# A helical minibinder against 8-oxo-dGTP diphosphatase

The surface covered by the binder on 8-oxo-dGTP diphosphatase was made of short strands and the loops beside them. One stretch exposed prolines, a glycine and a valine, with an arginine at its edge, while a neighboring turn was more polar. The 72-residue binder lay across this surface with two helices.

Target sequence: MSTPEFVLALREKIGHAPLWLSGVTGVVVRDADASDPEILLVRRADNGAWTPVTGIIDPGEHPADAMVREVAEETGIEATPVRLARVGVTRPGVYPNGDQVQFIDLTFRLAWRSGEPHPADGENTDARWCPVSELPALDDDMQARVDAALADDERTAFFTGGELVR

Starting binder: HREPRSVEEVEAHIAYVQDKMQVMRETIDEIDEKGSDAEWDRELREYAVEQLAIASNNLKELYVELEEAKAQ

The predicted pose of the binder on its target:
Amino acid sequence: MSTPEFVLALREKIGHAPLWLSGVTGVVVRDADASDPEILLVRRADNGAWTPVTGIIDPGEHPADAMVREVAEETGIEATPVRLARVGVTRPGVYPNGDQVQFIDLTFRLAWRSGEPHPADGENTDARWCPVSELPALDDDMQARVDAALADDERTAFFTGGELVR
Amino acid sequence: HREPRSVEEVEAHIAYVQDKMQVMRETIDEIDEKGSDAEWDRELREYAVEQLAIASNNLKELYVELEEAKAQ
Repeated sequence: MSTPEFVLALREKIGHAPLWLSGVTGVVVRDADASDPEILLVRRADNGAWTPVTGIIDPGEHPADAMVREVAEETGIEATPVRLARVGVTRPGVYPNGDQVQFIDLTFRLAWRSGEPHPADGENTDARWCPVSELPALDDDMQARVDAALADDERTAFFTGGELVR
Repeated sequence: HREPRSVEEVEAHIAYVQDKMQVMRETIDEIDEKGSDAEWDRELREYAVEQLAIASNNLKELYVELEEAKAQ
């Protein structure tokens, strides 16, 4: 389920015009106490890139619930939210179909509870545990989200004056 | 680096990247024709330029992967 119904309904009325959406990024951690913990990554079907699980928050949905839902839907993993690690705003973007977007991004750290990762819907071609020491390349913004979720400091990071603070 | 994919899978990925590049070029052109100084337009243009650079590099890697897949 890649595009929520409410987004499709809006697109029918506004075309490609900018939409301001609320998104979640989930960094699911396994073996957190090990010397080299692992995080859950998915490989996107559309572009072949590795990324944490992301998704759009549906109307009326609490962000942590959206994050748990997206992880389960995309990978089959059950995970529990541990903390809100980072709040930020993405740069403006445009999808290949021309739709313009910008997100409030809420990045959560989650703890793995059960399941083995697999591409559970059509959005991804792979899902796996990746040791933190052996992560594939992520774009800079996505790497920053992962870094915030892995940081020892449990306070939520946020931006003021263009600077990420806690 | 990657496990081998079928020729069909790699070709589909190439087509996706080419479609993305076309949309990024069109976005840049539309902003430039508009002549806007709005912050949204400046940032969107910058995003599109960066995405073109990333996509160009991705295509180089994908063409190598395609030749490897064809050699099987």

All structures and binding changes described here came from computation, and none was measured in the lab. Each round applied one or more substitutions to the incumbent, the best design up to that point, and was judged against it.

## 1. L44K

L44K was computed to be strongly unfavorable. The binder's L44, on helix 2, had rested against target P92, G93, V94 and Q100, and with lysine there the complex could not be modelled reliably. This largely nonpolar patch probably offered nothing to compensate for burying a charge.

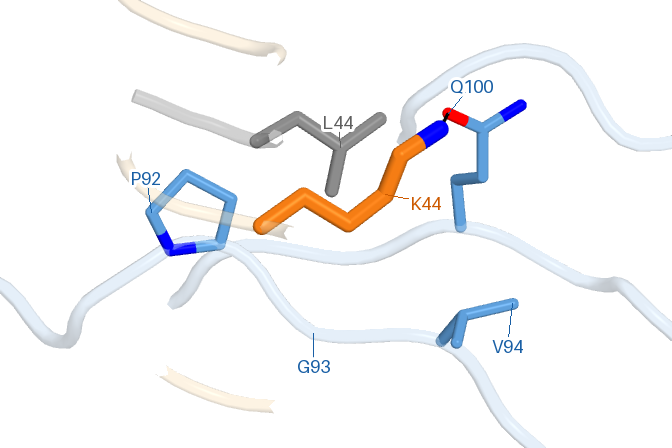
L44K beside target P92, G93, V94 and Q100, with the old side chain in gray, the new one in orange and target residues in blue. Here and below, any dashes link polar atoms that lie close in one sampled model; the discussion ignores those that don't recur across predictions.

## 2. W40Y

The computed effect of W40Y was neutral. Tryptophan at this helix 2 position had touched target P18, P92, V101 and Q102 and formed a hydrogen bond to Q100. Tyrosine kept both prolines and the hydrogen bond but gave up V101 and Q102, which suggested that those were dispensable. The incumbent retained W40.

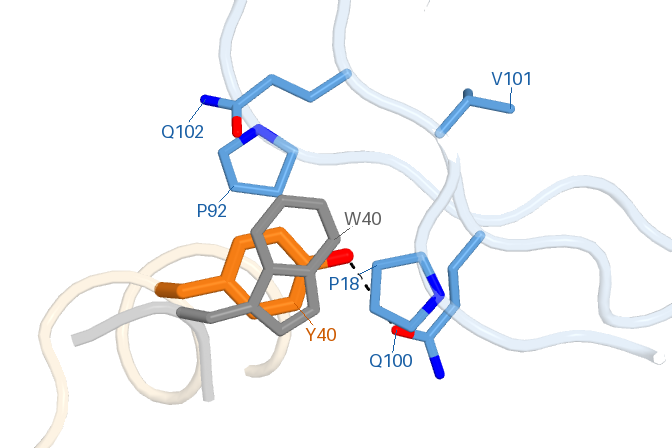
W40Y with target P18, P92, Q100, V101 and Q102.

## 3. T27F+L44K+E46Q

Together, T27F+L44K+E46Q were computed to be strongly unfavorable, and gave no dependable binding arrangement. T27 on helix 1 had only grazed target V94, while E46 on helix 2 had formed a salt bridge with target R91, which neutral glutamine cannot do. L44K had caused a similar loss alone, so the round said little about its companions.

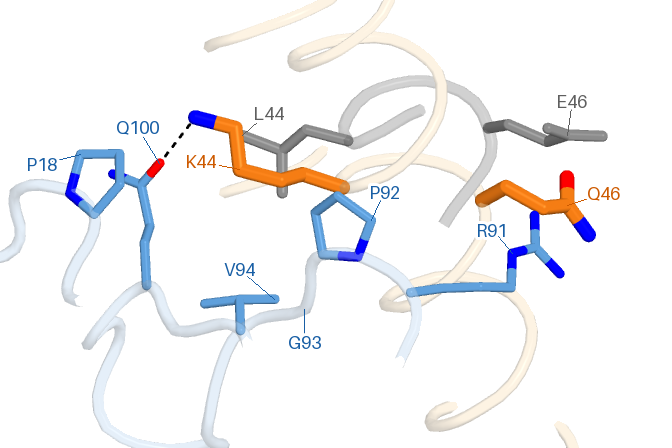
L44K and E46Q near target P18, R91, P92, G93, V94 and Q100.

## 4. E43T+L44P+Y47L

E43T+L44P+Y47L was also computed to be highly unfavorable. These helix 2 residues had together covered the target from P92 to V94, and the variant had no trustworthy placement. Proline lacks the backbone NH needed within a helix, making L44P a plausible cause, although the substitutions were not separated.

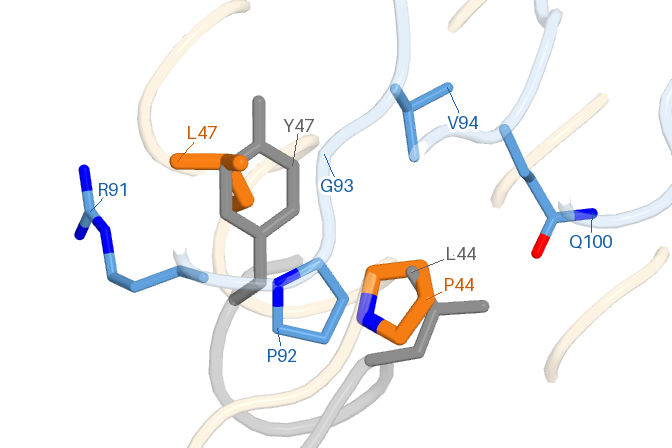
L44P and Y47L near target R91, P92, G93, V94 and Q100.

## 5. K60E

K60E made no appreciable computed difference. Neither lysine nor glutamate at this helix 2 position kept steady contact with the target, which probably explained why reversing the charge was tolerated. It was not carried forward.

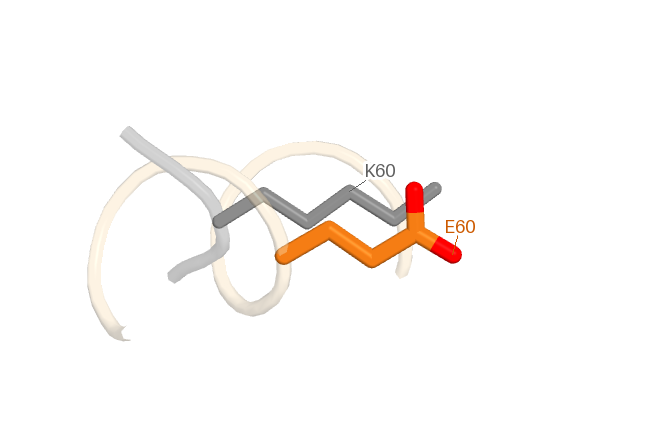
K60E, with no target residue close enough to be drawn.

## 6. W40T

For W40T, the computed change was strongly unfavorable. Tryptophan had reached target P18, P92 and Q100, among others, whereas the threonine variant could not be placed with confidence. Since tyrosine had been tolerated, tryptophan itself was not essential. Threonine was perhaps too small and polar to cover this proline-rich surface.

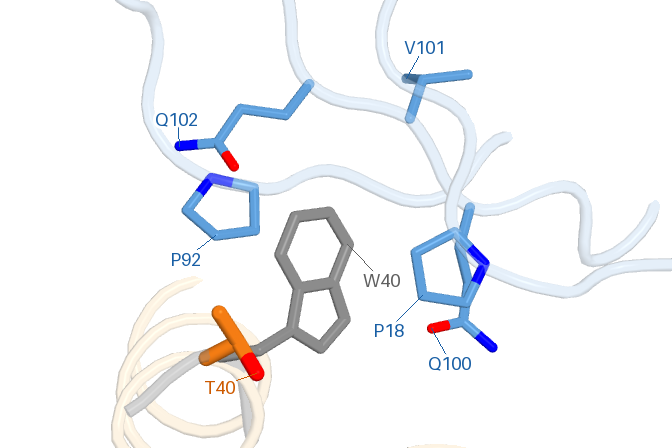
W40T with target P18, P92, Q100, V101 and Q102.

## 7. N58L

N58L was computed to be favorable and became the incumbent. Asparagine at this helix 2 position had made no lasting contact, but leucine settled against target N47 and G48. Elsewhere, binder I54 gained contact with target N47, and binder K20 met target D46 in a salt bridge.

Glycine leaves its backbone exposed, so even a polar turn can offer a surface for a nonpolar side chain. Leucine probably used that surface to anchor this part of the helix.

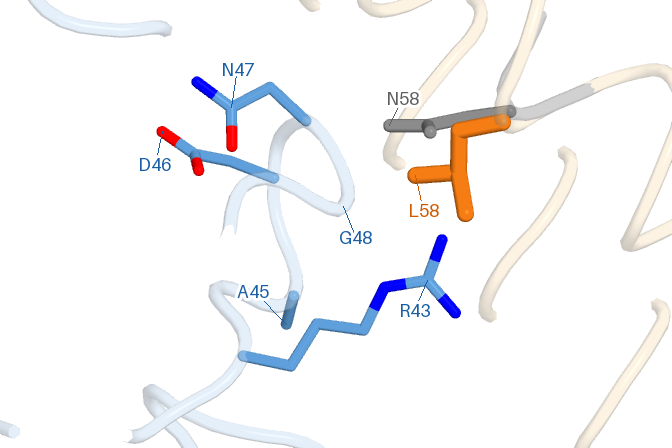
N58L near target R43, A45, D46, N47 and G48, with the old binder laid onto the new pose.

## 8. Y47K

Y47K came out neutral in the computation. The helix 2 tyrosine had lain on target G93 and V94, while lysine lost that packing and brought its positive charge near target R91. Binder A55 gained target N47, but helix 1 lost the contacts of H13 with target A45 and Y16 with target P96, along with the K20 salt bridge. The contacts did not explain why this cost so little. Y47 stayed.

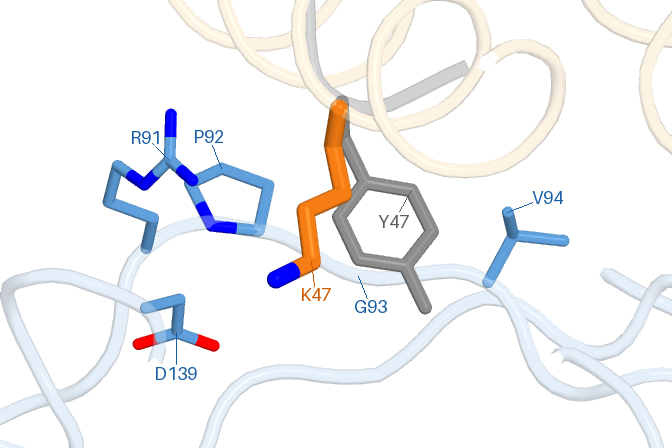
Y47K with target R91, P92, G93, V94 and D139.

## 9. Y16H+E46F+E50P

The combination Y16H+E46F+E50P was computed to be strongly unfavorable and yielded no reliable complex. Y16 on helix 1 had covered target A45, D46 and P96, and both helix 2 glutamates had paired with target R91. A smaller ring, the missing negative charges or a proline within the helix could each have contributed.

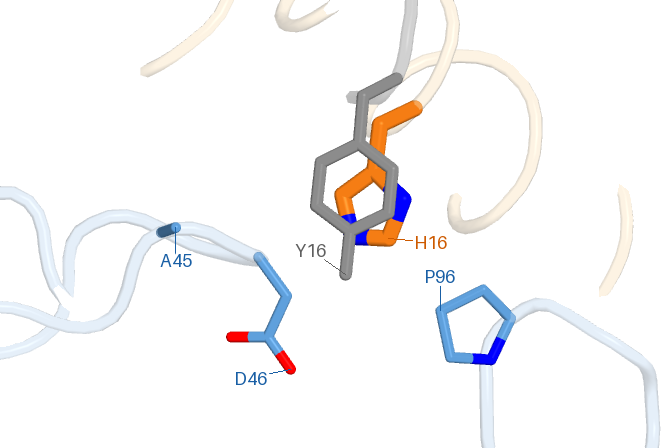
Y16H beside target A45, D46 and P96.

## 10. E61R

Computed binding was essentially unchanged by E61R. On helix 2, E61 had formed a salt bridge with target R43, and arginine put a like charge there instead. The pair may have been exposed enough for water to screen both attraction and repulsion. E61 was retained.

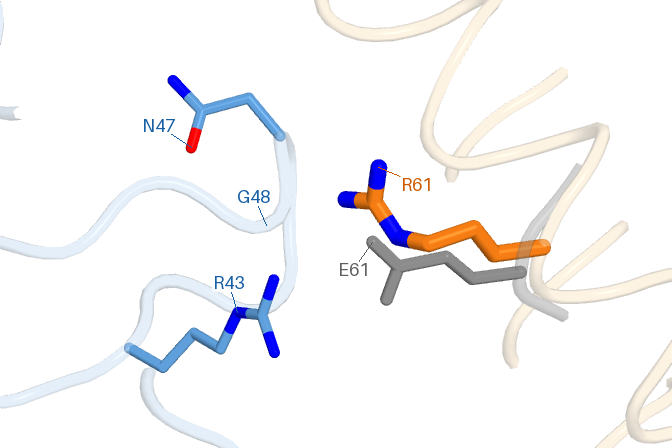
E61R near target R43, N47 and G48.

## 11. K20S+V23T+W40Y

K20S+V23T+W40Y was computed to be strongly favorable, and all three substitutions entered the incumbent. On helix 1, S20 kept contact with target P96 but gave up lysine's packing and salt bridge with target D46. T23 stayed against P96, as valine had, and added a hydrogen bond to its backbone. Y40 kept target P18, P92 and the hydrogen bond to Q100, while losing Q102. Binder A55 also gained target N47, and binder H13 lost its packing on target A45.

Threonine resembles valine in shape but carries a hydroxyl, which suits the exposed carbonyl of a loop proline. W40Y had been neutral on the starting design, hinting that the helix 1 changes mattered, but no single substitution could be credited.

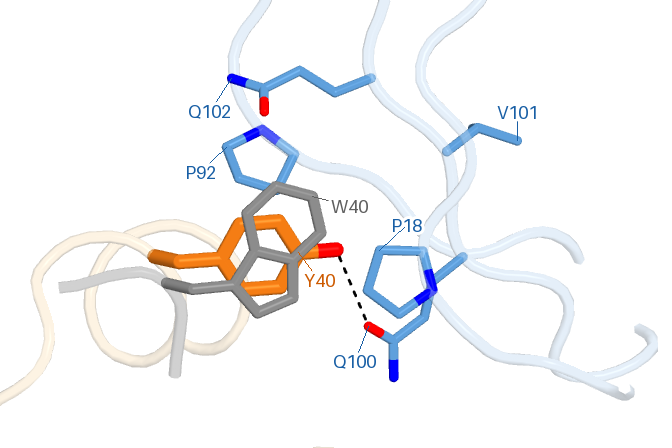
W40Y with target P18, P92, Q100, V101 and Q102.

## 12. E43P

E43P was computed to be unfavorable. Glutamate and proline both touched target P92, so the contacts did not account for the difference. Proline may have distorted helix 2 immediately before L44.

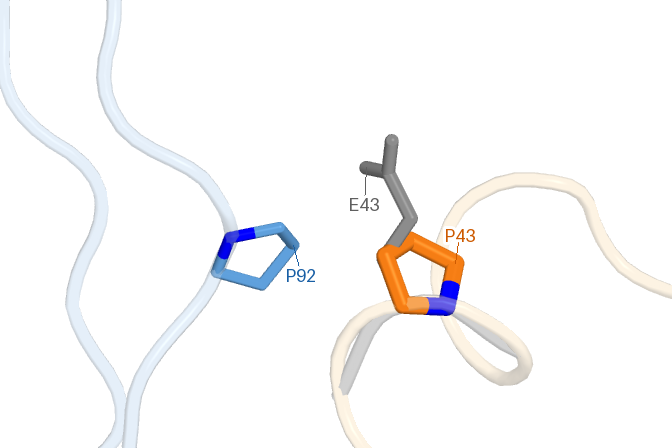
E43P beside target P92.

## 13. E39K

With E39K, the computed outcome was neutral and the incumbent stood. This helix 2 position had no persistent target contact with either side chain, so its charge apparently mattered little.

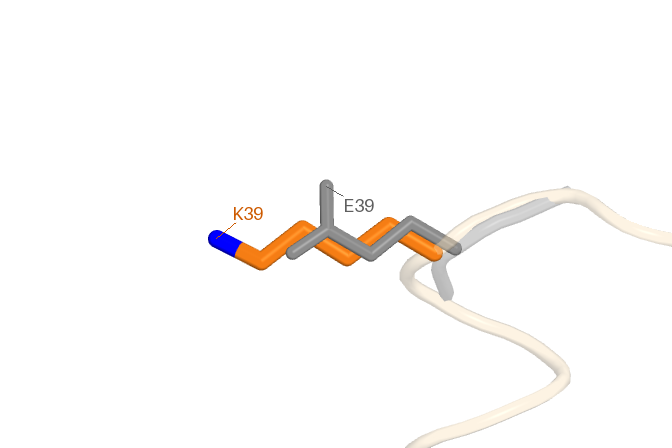
E39K, with no target residue near enough to be shown.

## 14. Y40I+I54P+L58F

The net computed effect of Y40I+I54P+L58F was neutral, and the set was not adopted. Isoleucine at binder position 40 kept target P92 but lost P18 and the hydrogen bond to Q100. I54 had packed against target N47 and A49, whereas proline only brushed N47. F58 kept leucine's contacts with target N47 and G48 and extended to R43, while binder H13 gained target T125.

The larger ring may have offset losses elsewhere. The round also showed that, in this combination, position 40 could do without an aromatic ring and helix 2 could accommodate a proline.

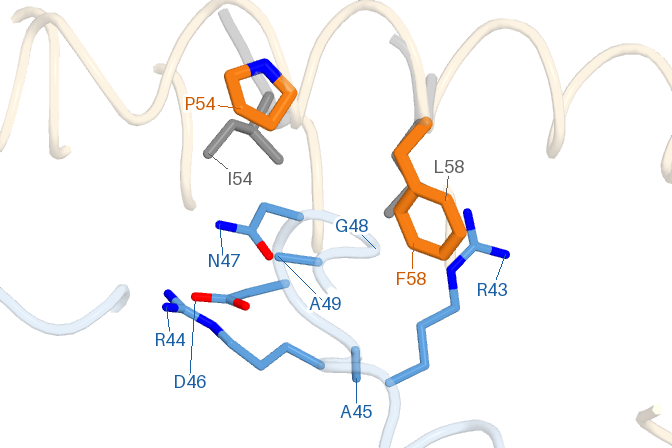
L58F and I54P along target R43, R44, A45, D46, N47, G48 and A49.

## 15. S20Q+E46N+E50D

S20Q+E46N+E50D was computed to be markedly unfavorable. Q20 kept serine's contact with target P96 and also reached D46. N46 lost the salt bridge to target R91 and scarcely met it, although D50 kept its own bridge and binder E43 formed a new one. Binder Y16 lost target P96, and binder A55 lost target N47.

The longer side chain at position 20 may have nudged helix 1 away from P96, or the shorter ones may have paired less well with R91. The round could not distinguish these explanations.

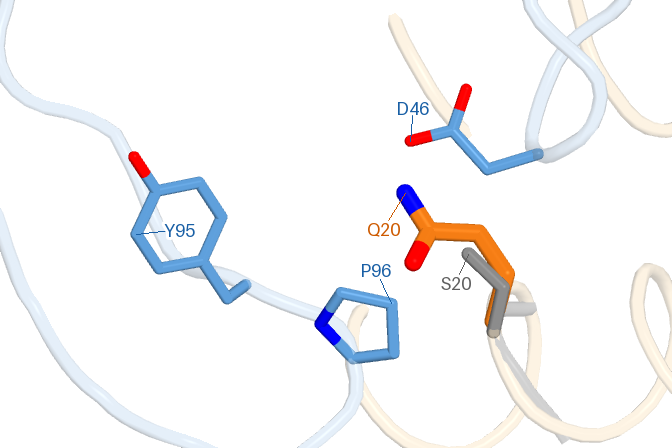
S20Q near target D46, Y95 and P96.

## 16. L44F

The computation found L44F strongly unfavorable. Phenylalanine kept leucine's contacts with target P92, G93 and Q100, and reached P18 and V101, but lost V94. Binder Y40 lost its hydrogen bond to Q100, while binder H13 gained target T125.

The ring was probably too bulky to sit where leucine had. Together with L44K, this suggested that the site required a particular shape as well as nonpolar character.

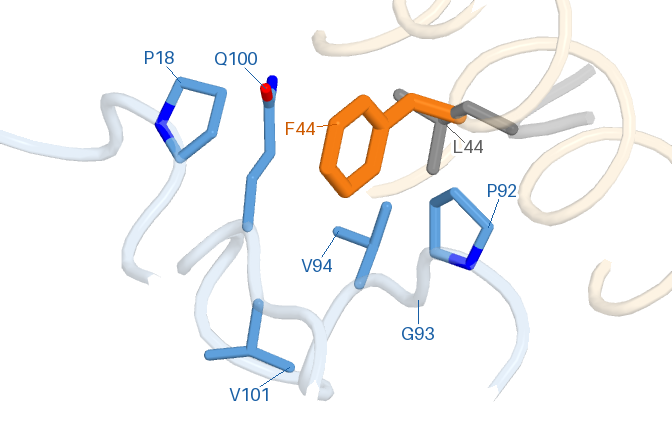
L44F among target P18, P92, G93, V94, Q100 and V101.

## 17. E30D

E30D was computed to be neutral and was not kept. It shortened a helix 1 side chain without changing its charge, and neither version engaged the target consistently.

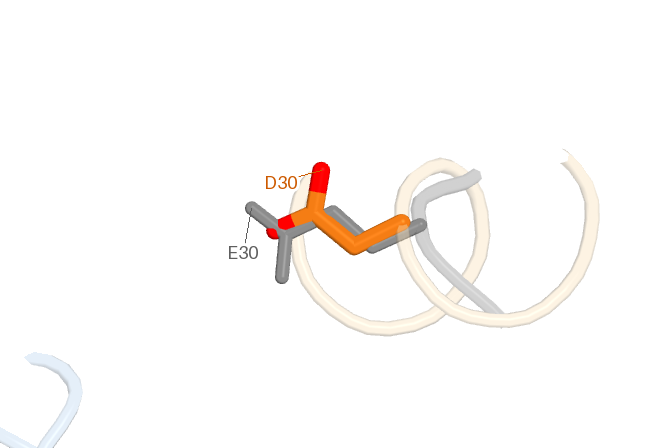
E30D, with no target residue within drawing range.

## 18. I54M

I54M left computed binding about the same. Isoleucine on helix 2 had touched target N47 and A49, and methionine kept only N47. The A49 contact therefore seemed to add little, and I54 remained.

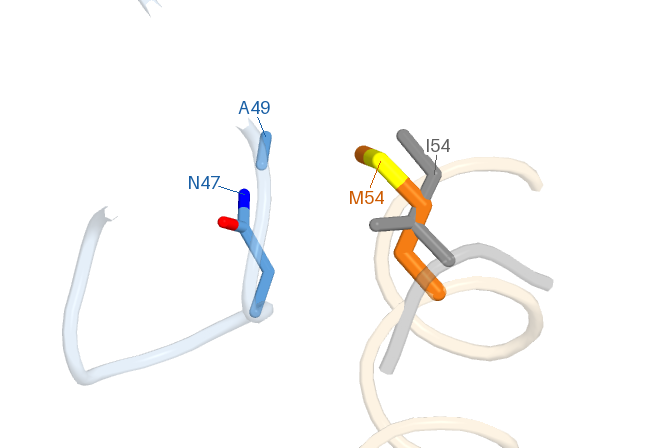
I54M beside target N47 and A49.

## The final design

The best design was the incumbent from round 11, carrying K20S+V23T+W40Y+N58L. Its interface was predicted with confidence and was computed to be far more favorable than that of the starting binder.

Final binder: HREPRSVEEVEAHIAYVQDSMQTMRETIDEIDEKGSDAEYDRELREYAVEQLAIASNLLKELYVELEEAKAQ

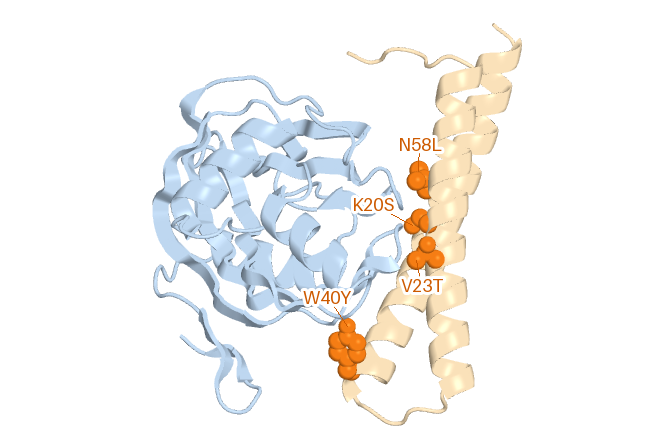
The final complex, with the target in pale blue, the binder in pale orange and side chains that differ from the start as orange spheres.

## What the predictions favor

The predictions favored leucine at binder position 44, seated on target P92, G93, V94 and Q100. Beside it, position 40 suited tryptophan or tyrosine, which covered target P18 and P92 and hydrogen-bonded to Q100, though isoleucine was tolerated in one combination. At the other end of the interface, position 58 benefited from a nonpolar side chain on target N47 and G48, with leucine the demonstrated choice.

On helix 1, the favored design surrounded target P96 with Y16, a small S20 and a hydrogen-bonding T23, although their separate contributions remained unresolved. Glutamates at binder positions 46 and 50 complemented target R91. Every variant that changed them was strongly unfavorable, but each carried other substitutions, so keeping them was a precaution. Binder positions 30, 39, 47, 54, 60 and 61 each tolerated the single substitution tried there.

The changes to avoid, by these predictions, were lysine or phenylalanine at position 44, threonine at position 40, and proline at position 43 and probably 44.